A methionine on a helix of the target, an HPr family phosphocarrier protein from Bacillaceae, lies among side chains from helices 3 and 4 of a 93-residue minibinder. The structures here are computed rather than measured, as is every verdict on whether a change helps, hurts or preserves binding.

Target sequence: MVERSLKVELESGLQARPAAQFVQEANRYSSHLFLEKGGKKINAKSIMGLMSLAIASGEEITLIADGPDEEVALNHLCSFVSTK

Starting binder: SHRFKRDMRRIKYKTIRARAKAKKKKDVEDVRAIGLKILREGLRVQQKYPKLAAEAIYLFKKAIRKVKKAKKKQEILEILQLAINIFQELEND

In silico complex, binder last:
């Protein structure tokens, strides 16, 4: 299990199209993936879960990966939310 | 439940067809009318399952408000795609 906290740099945050793209990317990995904001943790592979957090640009989140590809998954997903 | 998943699958396909129809329209008001109609139908189907669809009901109420305020066709089409994705998740859960 690996985890990393970071600031969402996407100008629109994780909503609408970026949210759908993030979930699509997350579903490429075999690891269990979670995203946490403000003490609420959701399945990062779930569009409903992700949209429920209403993540805006500049907010801090924690990504959690647990599985055979956890480091690759974490690195790629962190890179996604760090793209301006 | 089998009935819930069947209803989510059916409304998912109706939403896909509605989005395709909306994509062919040039006027944003025509796109908005299609979007509101299908999102309201989706909400009614979800409300038959208030416990199982509680989060989706909340999200669809927000989506309806966003479609009402949307200034561009593409914004509405993206909201409809998110609605499809939600129904696909509900169908498979």
């Amino acid at each position: 299990m690996v985890e990393r906290s970071l600031k969402v740099e996407l100008e629109s945050g994780l909503q609408a199209r970026p949210a759908a793209q993030f979930v699509q990317e997350a579903n490429r990995y075999s690891s269990h993936l979670f995203l946490e904001k403000g003490g609420k943790k959701i399945n990062a592979k779930s569009i409903m879960g992700l949209m429920s957090l209403a993540i805006a640009s500049g907010e801090e989140i924690t990504l959690i990966a647990d599985g055979p590809d956890e480091e690759v998954a974490l690195n790629h997903l962190c890179s996604f939310v760090s793209t301006k | 439940s089998h009935r819930f998943k069947r209803d989510m699958r059916r409304i998912k396909y109706k939403t896909i067809r509605a989005r395709a129809k909306a994509k062919k329209k040039k006027d944003v008001e025509d796109v908005r009318a299609i979007g509101l109609k299908i999102l309201r139908e989706g909400l009614r189907v979800q409300q038959k399952y208030p416990k199982l669809a509680a989060e989706a009901i909340y999200l669809f109420k927000k989506a309806i408000r966003k479609v009402k305020k949307a200034k561009k066709k593409q914004e509405i089409l993206e909201i409809l795609q998110l609605a499809i994705n939600i129904f696909q998740e509900l169908e498979n859960d």

Each round alters the parent, the best design so far. Residues belong to the binder unless marked as the target's.

Problem: Round 1 makes A56K and E89N. A56 grazes target M48, while E89 rests against target S46 and M48 and hydrogen-bonds to target S46 and the I47 backbone. Is the variant predicted to bind less or more avidly than the parent?

Solution: Less avidly, with no reliable bound structure. Asparagine lacks the charge that probably suits those hydrogen-bond donors, though the larger lysine may also interfere.

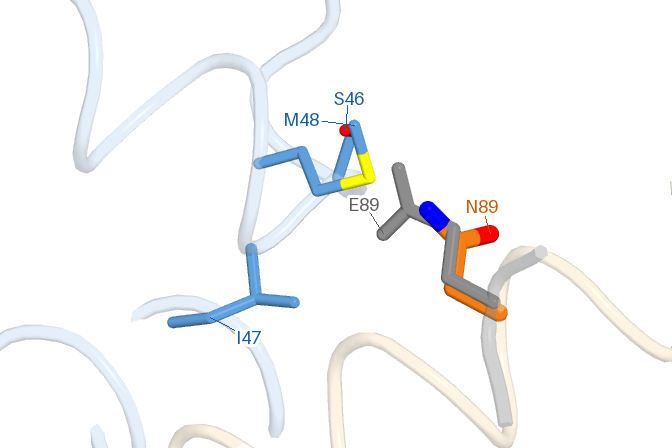
E89N laid onto the parent's pose, with the old side chain gray, the new one orange, and target S46, I47 and M48 blue. Each close-up shows one of several predicted models, with close polar atoms joined by dashes; a bond that most other predictions lack is treated as absent in the text.

Problem: E55, on helix 3, and L90, on helix 4, both lie against target M48. Is predicted binding gained or reduced with E55P and L90K?

Solution: Reduced, and the binder's placement is uncertain. Proline may disrupt helix 3, and lysine puts charge beside a nonpolar side chain.

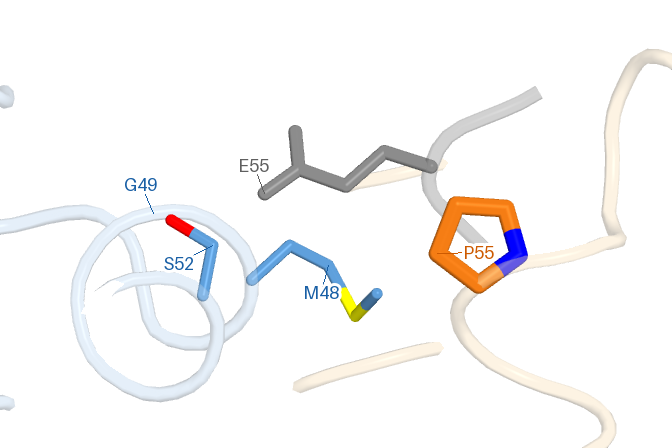
E55P near target M48, G49 and S52.

Problem: L82 contacts target A16, I47 and M51, and I86 meets target M48. Is the L82V, I86L variant worth synthesizing for tighter binding?

Solution: No, it is predicted to bind worse. No dependable pose emerges. Both positions remain hydrophobic, so reach or shape probably matters too.

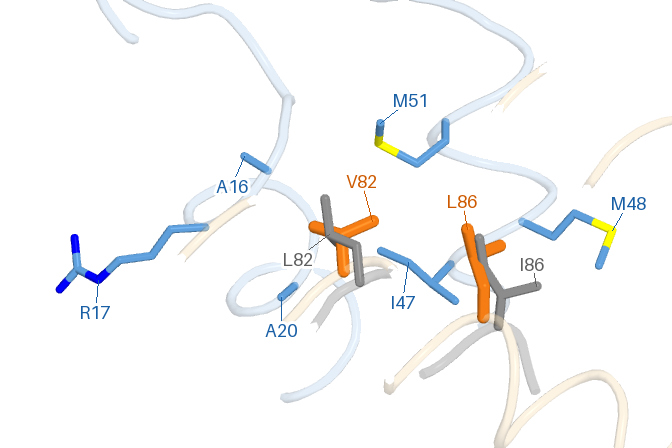
L82V and I86L with target A16, I47, M48 and M51.

Problem: E55Y and I86P replace two residues touching target M48. What is the computed verdict: tighter, looser or the same?

Solution: Looser, without a convincing complex. Proline could distort helix 4, but its effect cannot be separated from the tyrosine's.

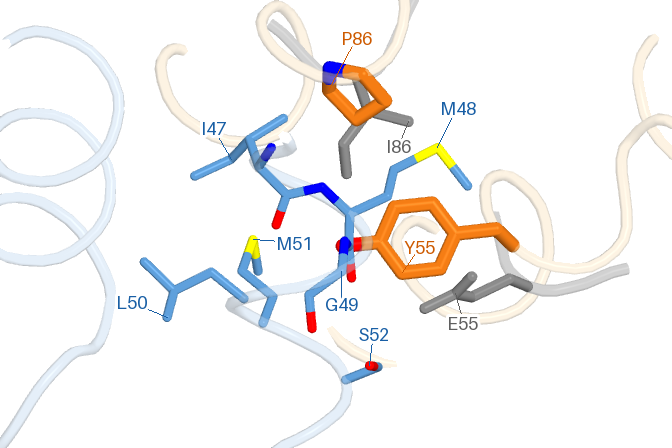
E55Y and I86P on the parent's pose, near target I47, M48, M51 and S52.

Problem: L82 sits against target A16, I47 and M51, and N85 against target I47. The claim is that L82Y with N85V binds about as well as the parent. True or false?

Solution: False; predicted binding is worse. The pose is unresolved, so crowding by tyrosine, or valine's poor fit to helices, is only a guess.

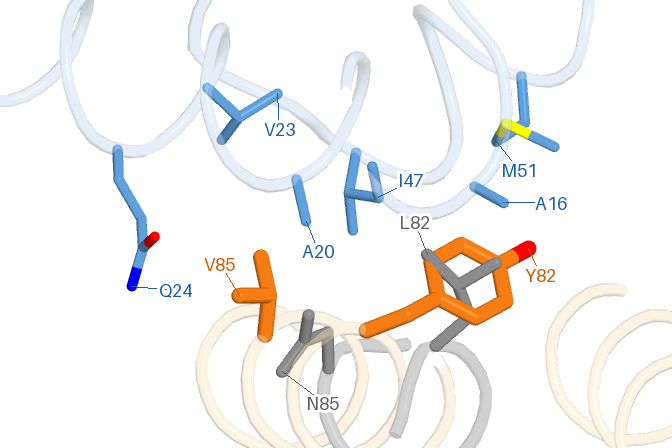
L82Y and N85V facing target A16, A20, I47 and M51.

Problem: L59 covers target M48 and M51, and L90 adjoins target M48. With L59E and L90F, would the modelled complex be more or less stable?

Solution: Less stable, with no trustworthy arrangement. Burying glutamate against methionines is likely costly, and phenylalanine may fit poorly. The starting binder remains the parent.

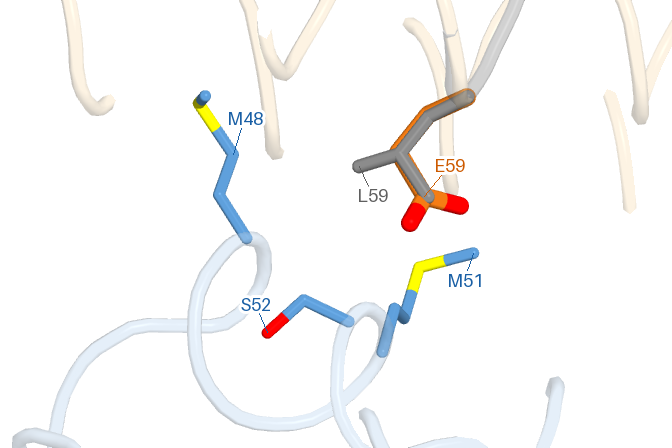
L59E on the parent's pose, beside target M48, M51 and S52.

Problem: E78 brushes target R17, and the loop residue D93 has no lasting contact. With E78D and D93Q, is the variant expected to bind less or more avidly?

Solution: More avidly, and it becomes the parent. D78 still only brushes target R17, and Q93 just reaches target M48. These faint contacts do not explain the gain.

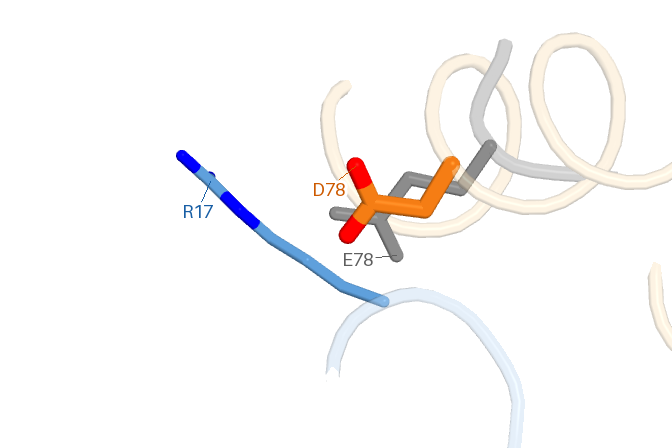
E78D beside target R17.

Problem: In this parent, E55 touches target M48 and hydrogen-bonds to target S52, while A56 skims target M48. Is computed binding gained or reduced with E55W and A56M?

Solution: Greatly reduced, with no clear pose. Two enlarged neighbours may leave too little room for target M48.

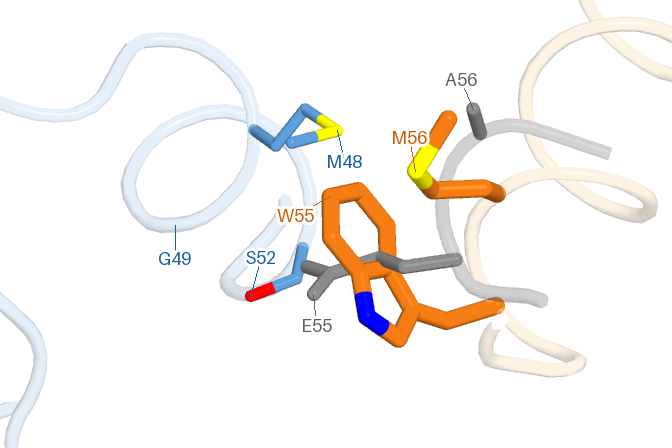
E55W and A56M on the parent's pose, near target M48, G49 and S52.

Problem: L59 contacts target M48 and M51, and L82 now meets target I47 and M51. If tighter binding is the goal, are L59I and L82W worth making?

Solution: No, predicted binding is far worse. The binder cannot be placed reliably. Tryptophan may be too bulky, and isoleucine's different branching could disturb the packing.

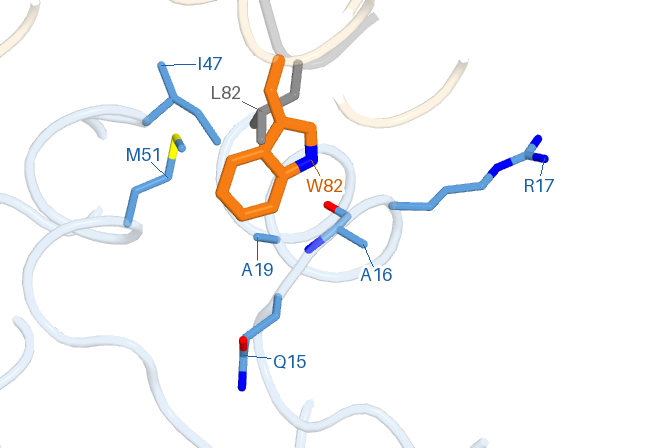
L82W among target A16, R17, I47 and M51.

Problem: L59I, facing target M48 and M51, now comes with E89Y, which replaces the hydrogen-bond partner of target S46 and I47. Is modelled binding tighter, looser or the same?

Solution: Much looser, with the geometry in doubt. Losing the carboxylate is a plausible cause, but L59I appears in this large drop and the previous one, so it may contribute.

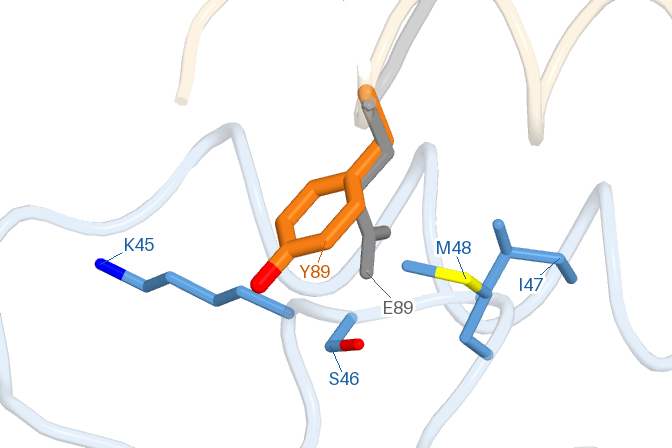
E89Y on the parent's pose, with target K45, S46, I47 and M48.

Problem: E55 engages target M48 and S52, while Q81 has no regular target partner. True or false: E55L with Q81L binds about as well as the parent?

Solution: True, as predicted binding is about equal, and the parent stays. L55 nestles against target M48 and S52, suggesting that the lost hydrogen bond is dispensable or offset by packing. L81 remains outside the interface.

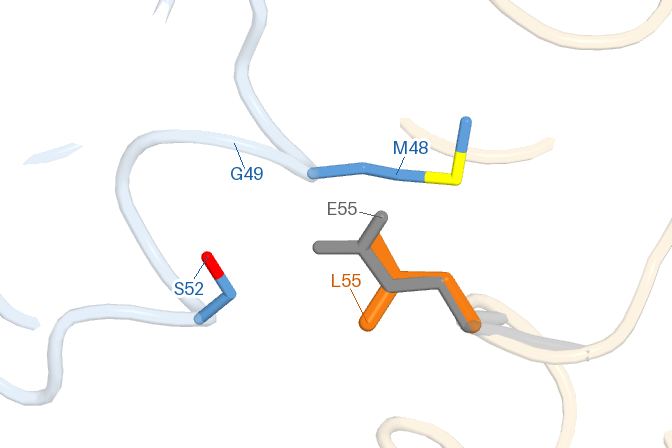
E55L near target M48, G49 and S52.

Problem: E55N alters the same contact with target M48 and S52, and Q74D replaces a residue grazing target R17. Would the complex be more or less stable?

Solution: About equally stable in the prediction, so neither change is kept. N55 only skims target M48 and S52, and D74 has no persistent contact. The old contacts apparently contribute little.

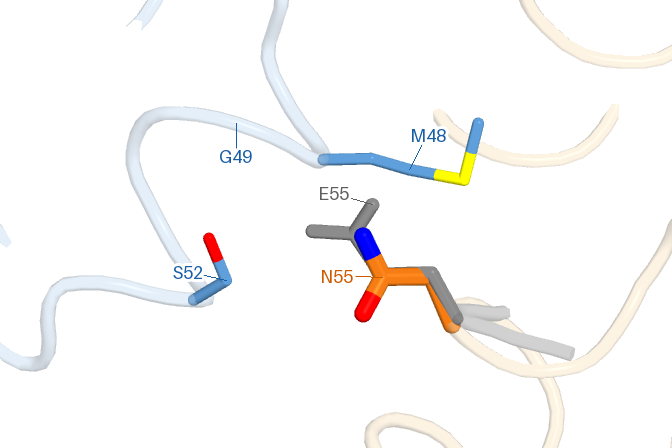
E55N beside target M48, G49 and S52.

Problem: Q74 lightly touches target R17, and E89 hydrogen-bonds to target S46 and I47. Should the Q74E, E89W variant bind less or more avidly?

Solution: Far less avidly, by computation, with no credible pose. Position 74 accepts an acid in the previous round, so an indole replacing the carboxylate is the likelier problem, though it is not tested alone.

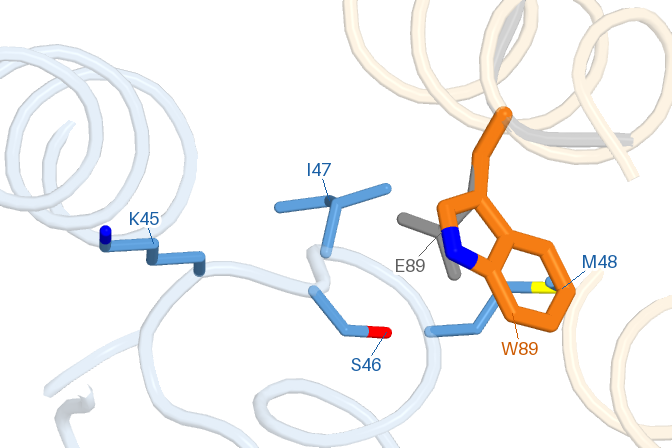
E89W on the parent's pose, near target K45, S46, I47 and M48.

Problem: L82 leans on target I47 and M51, and N85 on target I47. Is predicted binding gained or reduced with L82G and N85I?

Solution: Reduced. I85 reaches target A20 as well as I47, but G82 loses hold of the target. Glycine probably leaves a cavity and loosens the helix, outweighing the added contact.

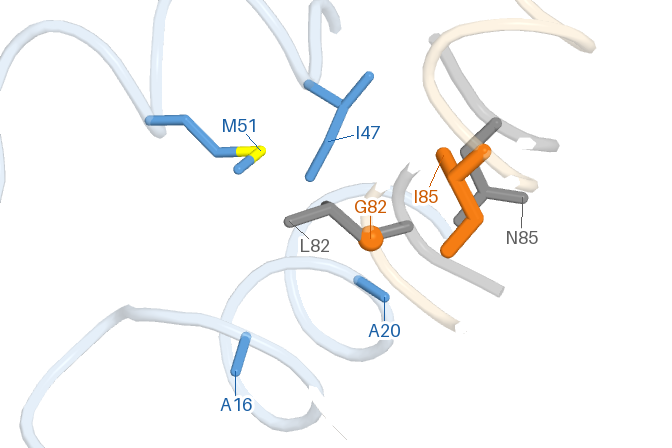
L82G and N85I with target A16, A20, I47 and M51.

Problem: E55 meets target M48 and S52, and N85 meets target I47. Is the E55L, N85M variant worth synthesizing for tighter binding?

Solution: Yes, likely so: predicted binding is far better, and this becomes the parent. L55 rests on target M48, and M85 spans target A20, V23 and I47. L82 also gains target A20, and I86 gains target M51. Long, flexible methionine plausibly suits this nonpolar patch better than asparagine. That reading fits the neutral result of E55L with Q81L, although neither of this round's changes is tested alone.

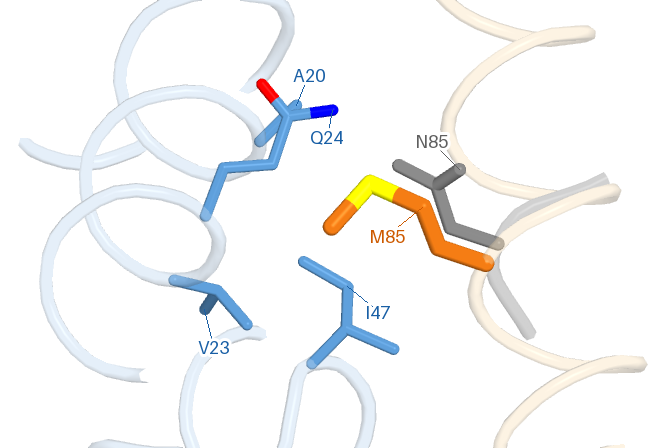
N85M facing target A20, V23, Q24 and I47.

Problem: A63M and F87H replace residues with no sustained target contact. What is the predicted verdict: tighter, looser or the same?

Solution: Tighter, and both changes carry forward. M63 reaches from helix 3 to target M51, while H87 stays off the interface. Extra nonpolar burial may explain the gain, but an indirect effect of histidine cannot be excluded.

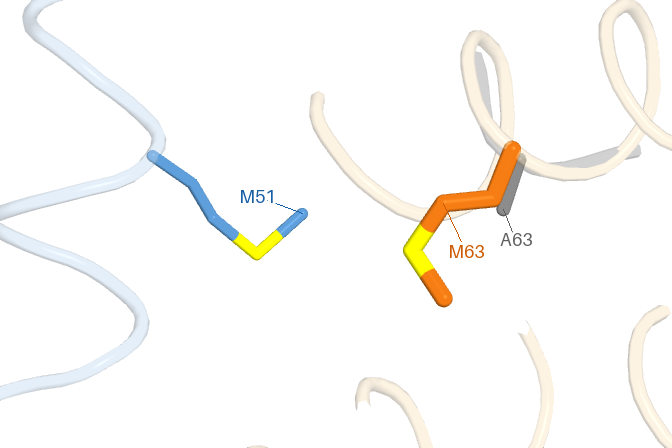
A63M beside target M51.

Problem: M63 touches target M51, and E89 retains its hydrogen bonds to target S46 and I47. The claim is that M63F with E89F matches the parent's binding. True or false?

Solution: False; computed binding is far worse, and no firm pose results. Phenylalanine cannot supply those hydrogen bonds at 89, and a rigid ring may also fit badly at 63.

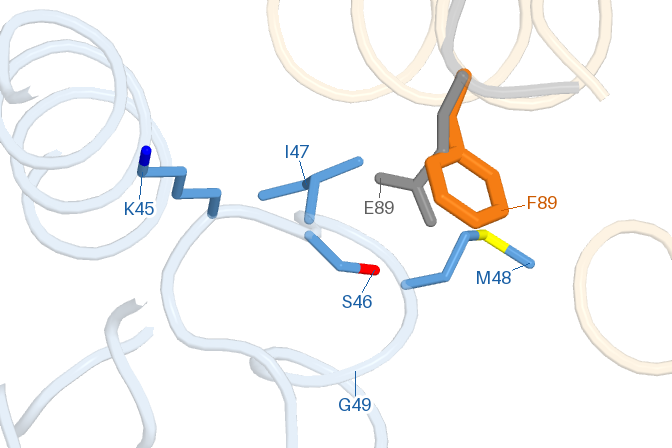
E89F near target K45, S46, I47 and M48.

Problem: L59 lies on target M48 and M51, and E89 on target S46, I47 and M48. With L59F and E89D, would the modelled complex be more or less stable?

Solution: About equally stable, so the parent stays. F59 contacts both target methionines. D89 keeps the hydrogen bonds and adds one to the target M48 backbone, suggesting that a shorter acid can serve. M85 gains target Q24, but M63 leaves target M51, L82 leaves target A20, and D78 loses the salt bridge it makes with target R17 in the parent. Gains and losses may cancel.

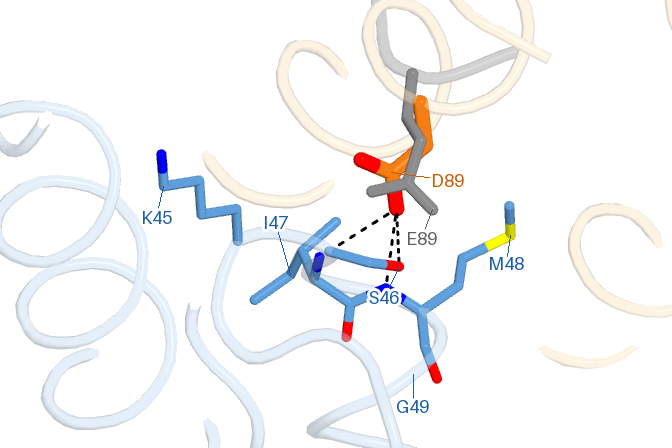
E89D with target K45, S46, I47 and M48.

Problem: M63V shortens the side chain on target M51, and E89S shortens the one bonded to target S46 and I47. Is the variant predicted to bind less or more avidly?

Solution: Far less avidly. V63 loses contact, and S89 merely grazes target I47 and M48. K66 gains a hydrogen bond to target Q15, but D78, L82 and I86 lose target R17, A20 and M51, respectively. Both new side chains seem too short to hold the interface in place.

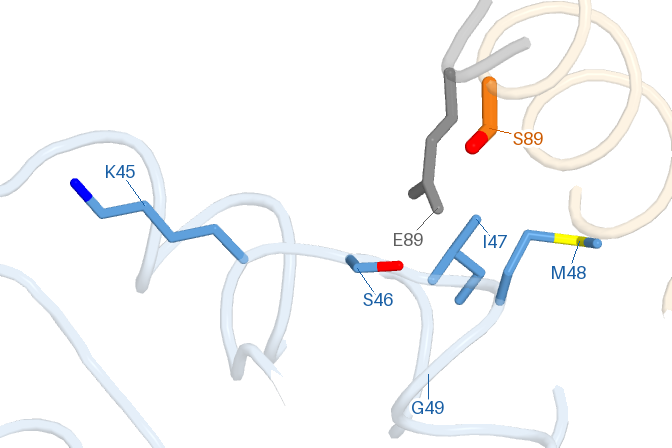
E89S beside target K45, S46, I47 and M48.

The best design overall comes from round 16 and carries E55L, A63M, E78D, N85M, F87H and D93Q. It is predicted to bind far better than the start, with a confidently modelled interface.

Final binder: SHRFKRDMRRIKYKTIRARAKAKKKKDVEDVRAIGLKILREGLRVQQKYPKLAALAIYLFKKMIRKVKKAKKKQEILDILQLAIMIHQELENQ

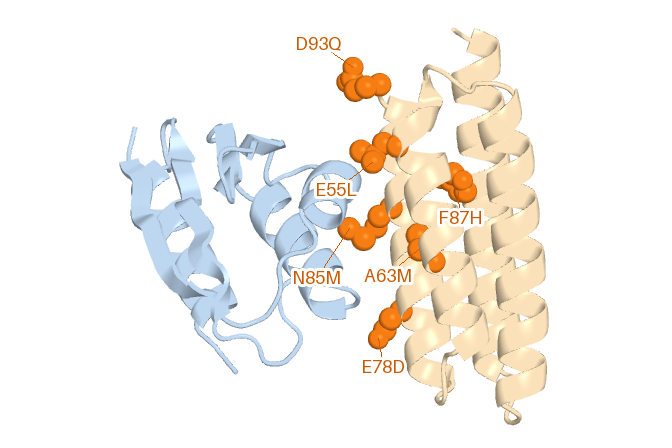
The final complex, with the target pale blue, the binder pale orange, and side chains that differ from the start as orange spheres.

The predictions favor a hydrophobic face with an acidic anchor. L55, L59, M63, I86 and L90 surround target M48 and M51, while leucine at 82 and methionine at 85 together cover target A16, A20, V23 and I47. Position 89 suits a carboxylate that accepts hydrogen bonds from target S46 and the adjoining backbone: glutamate, or aspartate when paired with F59. At the edge, Q74 touches target R17 and D78 forms a salt bridge with it. Position 55 is more permissive, accepting glutamate, asparagine or leucine.

Because changes come in pairs, individual blame is uncertain. Still, the predictions argue against losing the acid at 89, placing aromatic or smaller residues at 82, enlarging 55 and 56 together, adding charge at 59 or 90, and putting proline in either interface helix.